# Designing a minibinder against a DUF892 family protein

The target is a DUF892 family protein from the Terrabacteria group.

Target sequence: MPITNAQEKFVHELADMYDAEHQFLEAMGRMREMASDESLRMMLEEHMQQTEEQIQNLEEVFAELGEEPKRQECMGAKGLIDEGARMMEEVSSPELRDSVIAGAATKAEHYEMVGYADLIDGAEMLKKRKALRLLEQNREQESSAARRLERIAPRLGRAAA

Starting binder: MKSFKSKKTGSTVFVFTRKGRRPLLYAYKSKLDKDGNPVVSFDSEDGKLFYIKNEKDVEEALDYLKENGYDEEIIEKVRELLKF

Computed backbone of the complex, before any changes:
């Protein structure tokens, strides 16, 4: 079905991000169970809590638009998760697995940051002030998670060498 | 967030609760290898999300846990976390 206006585009992108957040939440749970490094495990645990909060914030954005929350399958998130899962199965050590997990998580965070930037632009154009505030909050959490991963990833890479 | 791992199967359940917000429960079951040992799987069919809005949702989530190898100690802990 064609998208014919800015609000329809925003709702479609919102549903896509809502689905992406659910997919990433599930993937992080499984990655946390496979991770060996305690800092990595803690980061994943804390970010899972943040992601659940982000899901609820997106539900509030839907409500501001008079829409029921819905998931539109996010092919980008699916692809990133599948890529990471395949790589984890191919590596043979816990250290290599941790490095792969950190890389996959970093890609997911940056994917989400770009997606939130698009949603923020849409909320601004549609003059949806509550949505704008909630989306900015979500993007800030993703940016913070990416910085945490960047701080620990070099050590994980060295441990895997 | 609180998480519980079944010693029997290796399956894990995550329970997200916040004051004034609906709880979310994410549970997955481990796949078994050819020797019957649990392994973590990324197959979407091995996991399920529950939005907890009422007692019927609680019962559905707990039934899922019972059907998927979580022991009674874990089920009771999850029930306690999901009480209204």
């Amino acid at each position: 079905m064609p998208i014919t206006n800015a609000q329809e585009k925003f709702v479609h992108e919102l549903a896509d991000m809502y689905d992406a957040e659910h997919q990433f939440l599930e993937a992080m749970g499984r990655m946390r169970e496979m991770a060996s490094d305690e800092s990595l495990r803690m980061m994943l645990e804390e970010h899972m809590q943040q992601t659940e909060e982000q899901i609820q914030n997106l539900e509030e954005v839907f409500a501001e638009l008079g829409e029921e929350p819905k998931r539109q399958e996010c092919m980008g998130a699916k692809g990133l998760i599948d890529e990471g899962a395949r790589m984890m199965e191919e590596v043979s050590s816990p250290e290599l697995r941790d490095s792969v997990i950190a890389g996959a998580a970093t890609k997911a965070e940056h994917y989400e940051m770009v997606g939130y930037a698009d949603l923020i632009d849409g909320a601004e154009m549609l003059k949806k002030r509550k949505a704008l505030r909630l989306l900015e909050q979500n993007r800030e959490q993703e940016s913070s998670a990416a910085r945490r991963l960047e701080r620990i990833a070099p050590r994980l890479g060295r441990a895997a060498a | 967030m609180k998480s519980f791992k079944s010693k029997k199967t290796g399956s894990t359940v995550f329970v997200f609760t916040r004051k004034g917000r609906r709880p979310l429960l994410y549970a997955y079951k481990s796949k078994l290898d050819k020797d019957g040992n649990p392994v973590v799987s990324f197959d979407s069919e091995d996991g399920k999300l529950f939005y907890i809005k009422n007692e019927k949702d609680v019962e559905e989530a707990l039934d899922y846990l019972k059907e998927n190898g979580y022991d009674e100690e874990i089920i009771e802990k999850v029930r306690e976390l999901l009480k209204f």

Every structure and binding outcome here comes from computer prediction, with nothing measured in the lab.

## Strand 6 and the preceding loop

Problem: How does the binder substitution L49->R compare with the starting design, our first reference?

Solution: Predicted affinity is far lower. L49 rests against target H22 and E26, while the arginine candidate has no reliable pose. Even beside a glutamate, a long cation seems a poor replacement for compact nonpolar packing.

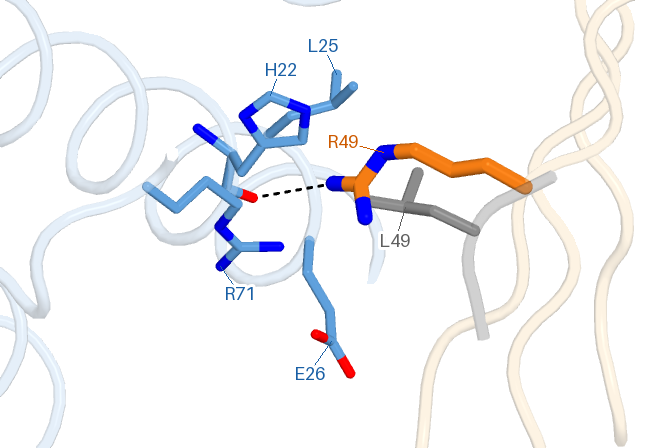
L49->R near target H22 and E26, with the old side chain gray, the new one orange and target residues blue. These views use one predicted model apiece and draw its polar contacts as dashes; the text goes by what most predictions agree on, which may be fewer bonds.

Problem: What about Y28->W, F42->L and L49->E together?

Solution: The candidate ranks far lower, and its placement is uncertain. In the reference, Y28 touches target R30 and E33, and F42 lies among target R30, M31, M34, A85 and M88. Leucine may underfill that site, but the effects cannot be separated.

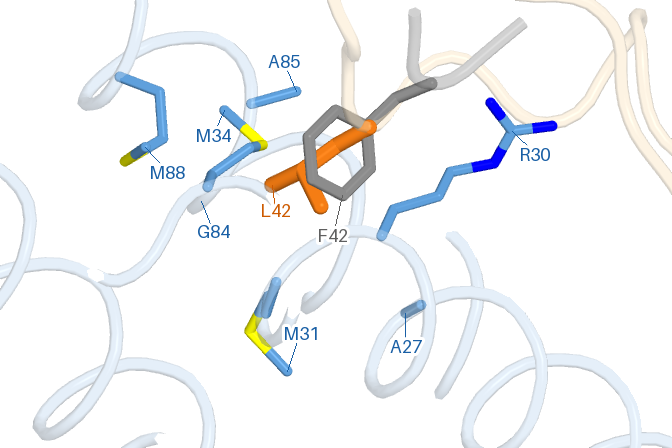
F42->L among target R30, M31, M34, A85 and M88.

Problem: How do S41->N, F42->L and L49->K fare?

Solution: They are predicted to impair binding severely, leaving no dependable pose. S41 normally hydrogen-bonds to target R30 through its backbone, which asparagine could also do, so the two altered hydrophobic positions are likelier suspects.

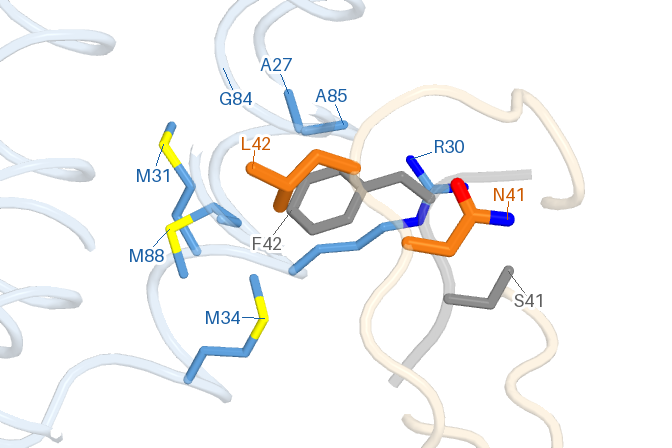
S41->N and F42->L near target R30, M31 and M34.

Problem: What does the loop substitution D43->K do?

Solution: The predicted effect is negative. Lysine keeps the backbone hydrogen bond to target R30, pairs with target D82 and touches A85, but approaches the target's positive K78. Binder V40 and F42 lose their packing on R30, and L49 leaves target E26. These costs apparently outweigh the new salt bridge.

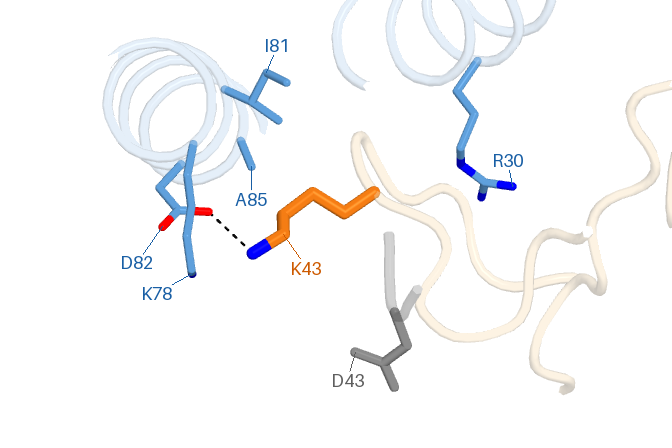
D43->K near target R30, K78 and D82, with the old binder overlaid on the new pose.

## The N-terminus and the arginine loop

Problem: What follows from M1->Y, R21->Y and R22->Y?

Solution: Predicted affinity drops sharply, and no trustworthy complex emerges. M1 normally packs against target E45 and M48. Both arginines hydrogen-bond to target Q56, with R21 also pairing with target E60, and R22 with E52 and E59. Neutral tyrosines cannot supply those salt bridges.

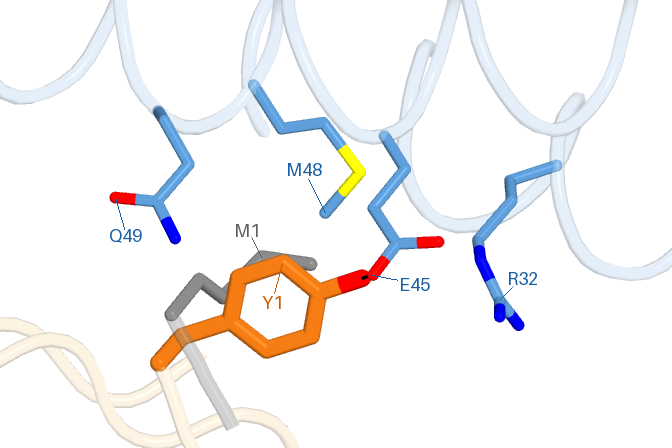
M1->Y near target E45, M48 and Q49.

Problem: And R22->Y with D43->W?

Solution: This pair ranks far below the reference, without a credible pose. It removes R22's charge from the acidic patch and puts a bulky ring where D43's backbone meets target R30. Either could be responsible.

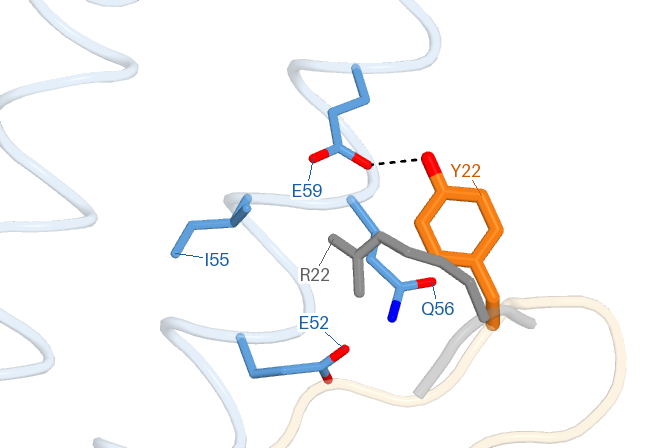
R22->Y beside target E52, Q56 and E59.

## Across the sheet

Problem: What happens with Y28->F on strand 3?

Solution: Predicted affinity is essentially unchanged, and the reference stays. Phenylalanine keeps the packing on target R30 and E33 and adds G29, suggesting that the hydroxyl is dispensable.

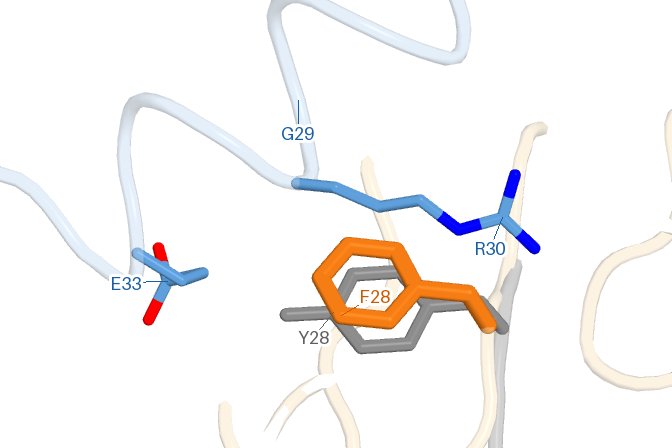
Y28->F beside target G29, R30 and E33.

Problem: How do S3->N, L24->I and V40->R compare?

Solution: The predicted effect is strongly negative, with the pose unresolved. In the reference, S3 grazes target R32, L24 touches target E52, and V40 sits against target R30 and M34. An arginine beside R30 could be repelled, though this candidate does not isolate it.

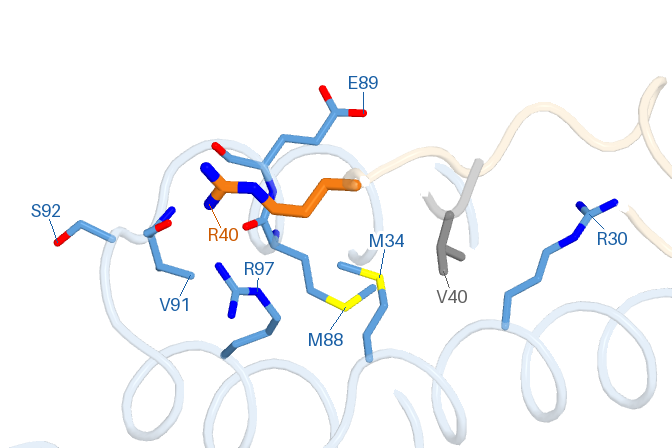
V40->R near target R30 and M34, with the variant overlaid on the earlier pose.

Problem: What does L49->E do alone?

Solution: It is predicted to impair binding greatly, and the model cannot place the binder convincingly. A carboxylate replaces the leucine that touched target H22 and E26. Since arginine also fares badly, lost nonpolar packing is a fuller explanation than repulsion from E26.

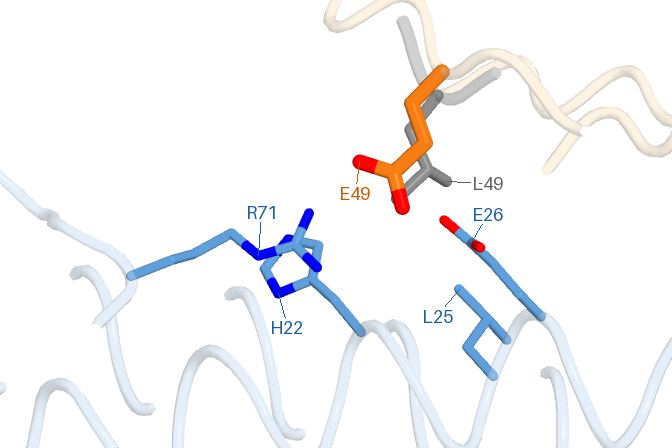
L49->E near target H22 and E26, with the variant overlaid on the earlier pose.

Problem: What about R21->Q with L49->Y?

Solution: The candidate ranks lower. Q21 keeps the hydrogen bond to target Q56 but loses the E60 salt bridge. Y49 packs on target H22 and hydrogen-bonds to its backbone, giving up E26. Binder R22 and L24 also lose their contacts with target E52, so the cost may be spread out.

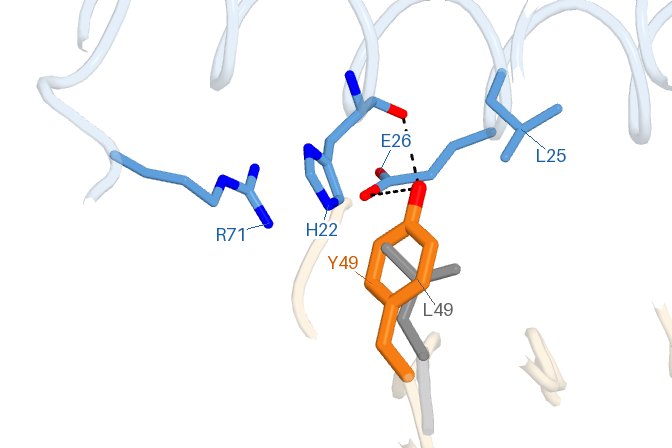
L49->Y near target H22, L25 and E26.

Problem: How do R18->L, Y26->W and Y51->F fare?

Solution: Predicted affinity is much lower, with no reliable arrangement. Originally, R18 touches target E53, Y26 packs on target E26 and hydrogen-bonds to R30, and Y51 hydrogen-bonds to target H22. Both hydroxyls and a charge disappear while one ring grows, leaving the cause unclear.

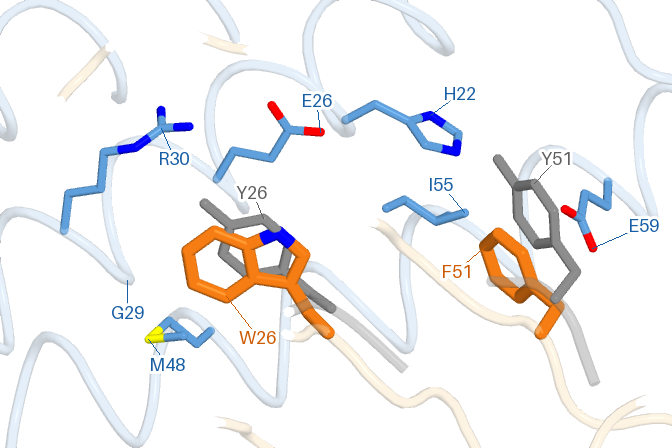
Y26->W and Y51->F near target H22, E26 and R30.

## The loop at position 42

Problem: What does F42->W do?

Solution: It is predicted to improve binding and becomes the reference. Tryptophan retains the packing on target R30, M31, M34, A85 and M88 and reaches A27 and I81, although the backbone hydrogen bond to R30 goes. Binder T12 gains a hydrogen bond to target E33. The larger ring probably fills this mostly nonpolar site better.

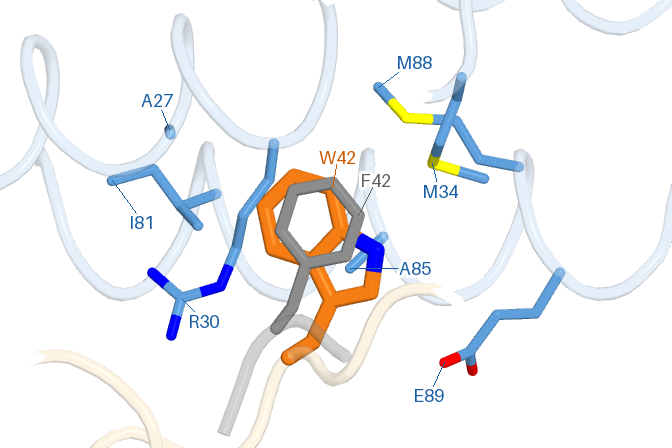
F42->W among target A27, R30, M34, I81, A85 and M88.

Problem: From there, what does W42->I do?

Solution: It ranks far lower, so tryptophan stays. Isoleucine touches target R30, M31, G84 and A85 but loses A27, M34, I81 and M88. Hydrophobicity alone appears insufficient without a broad side chain.

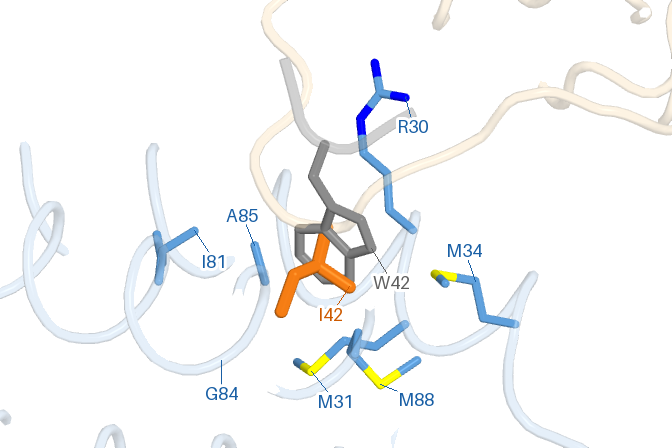
W42->I near target R30, M31, G84 and A85, with the old binder overlaid on the new pose.

## The sheet and the acidic patch

Problem: What comes of R18->K, Y28->F and Y51->K?

Solution: Predicted affinity is higher, and all three enter the reference. K51 keeps tyrosine's hydrogen bond to target H22, packs against it, and adds a hydrogen bond to target Y18 and a salt bridge to E59. F28 adds packing on target G29 and R30, while K18 only brushes target E53, with which R18 had paired. K51 is a plausible contributor, but is never tested alone.

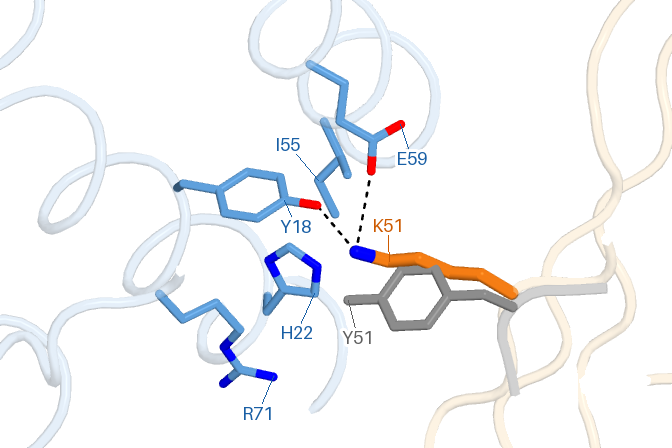
Y51->K near target Y18, H22 and E59.

Problem: What about R21->V, R22->E and L24->R?

Solution: Together they are predicted to impair binding, and the reference stands. R24 takes over R22's salt bridges to target E52 and E59, but E22 brings negative charge near that patch, and V21 loses the hydrogen bond to target Q56. Binder Y26 also loses its hydrogen bonds. Relocating the arginine seems not to cover these costs.

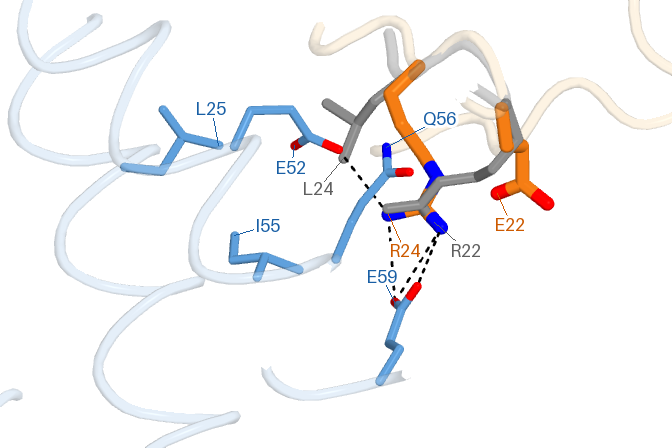
R22->E and L24->R near target E52, Q56 and E59.

Problem: How do Y26->F and V40->P compare?

Solution: The predicted effect is positive, and both are kept. F26 still packs on target E26 but gives up hydrogen bonds to its backbone and to R30. P40 retains valine's contacts with target R30 and M34, while binder D43 loses its bond to R30. The contacts do not explain the gain, though proline might stiffen the approach to W42.

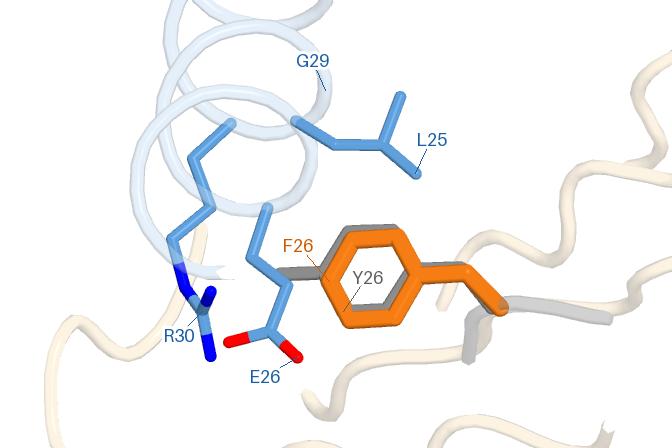
Y26->F near target E26, G29 and R30.

## What this target wants

The best design carries R18->K, Y26->F, Y28->F, V40->P, F42->W and Y51->K. It ranks far above the start, with a confidently predicted interface.

Final binder: MKSFKSKKTGSTVFVFTKKGRRPLLFAFKSKLDKDGNPVPSWDSEDGKLFKIKNEKDVEEALDYLKENGYDEEIIEKVRELLKF

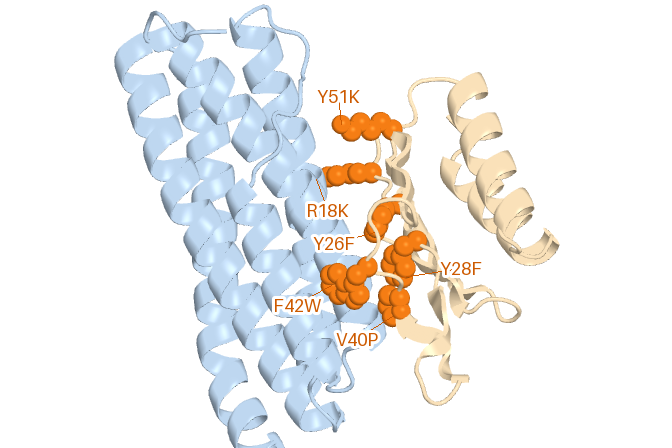
The final complex, with the target pale blue, the binder pale orange and side chains that differ from the start as orange spheres.

The predictions favor a large aromatic at binder position 42, with tryptophan spanning the target site lined by A27, M31, M34, I81, A85 and M88. They also favor leucine at 49, beside target H22. Phenylalanines at 26 and 28 and proline at 40 suit the surface from target E26 to M34, although their individual benefits are unproven. Binder F14 and F16 pack on target M48, but were never varied.

On the polar side, the favored design places K18 near target E53, R21 by Q56, R22 between E52 and E59, and K51 among Y18, H22 and E59. Most support for these choices comes from combined substitutions.

The predictions argue against a smaller aliphatic residue at 42, either charge at 49, lysine at 43, and combinations that remove the arginines at 21 or 22. A new salt bridge is not enough to raise predicted affinity when surrounding contacts suffer.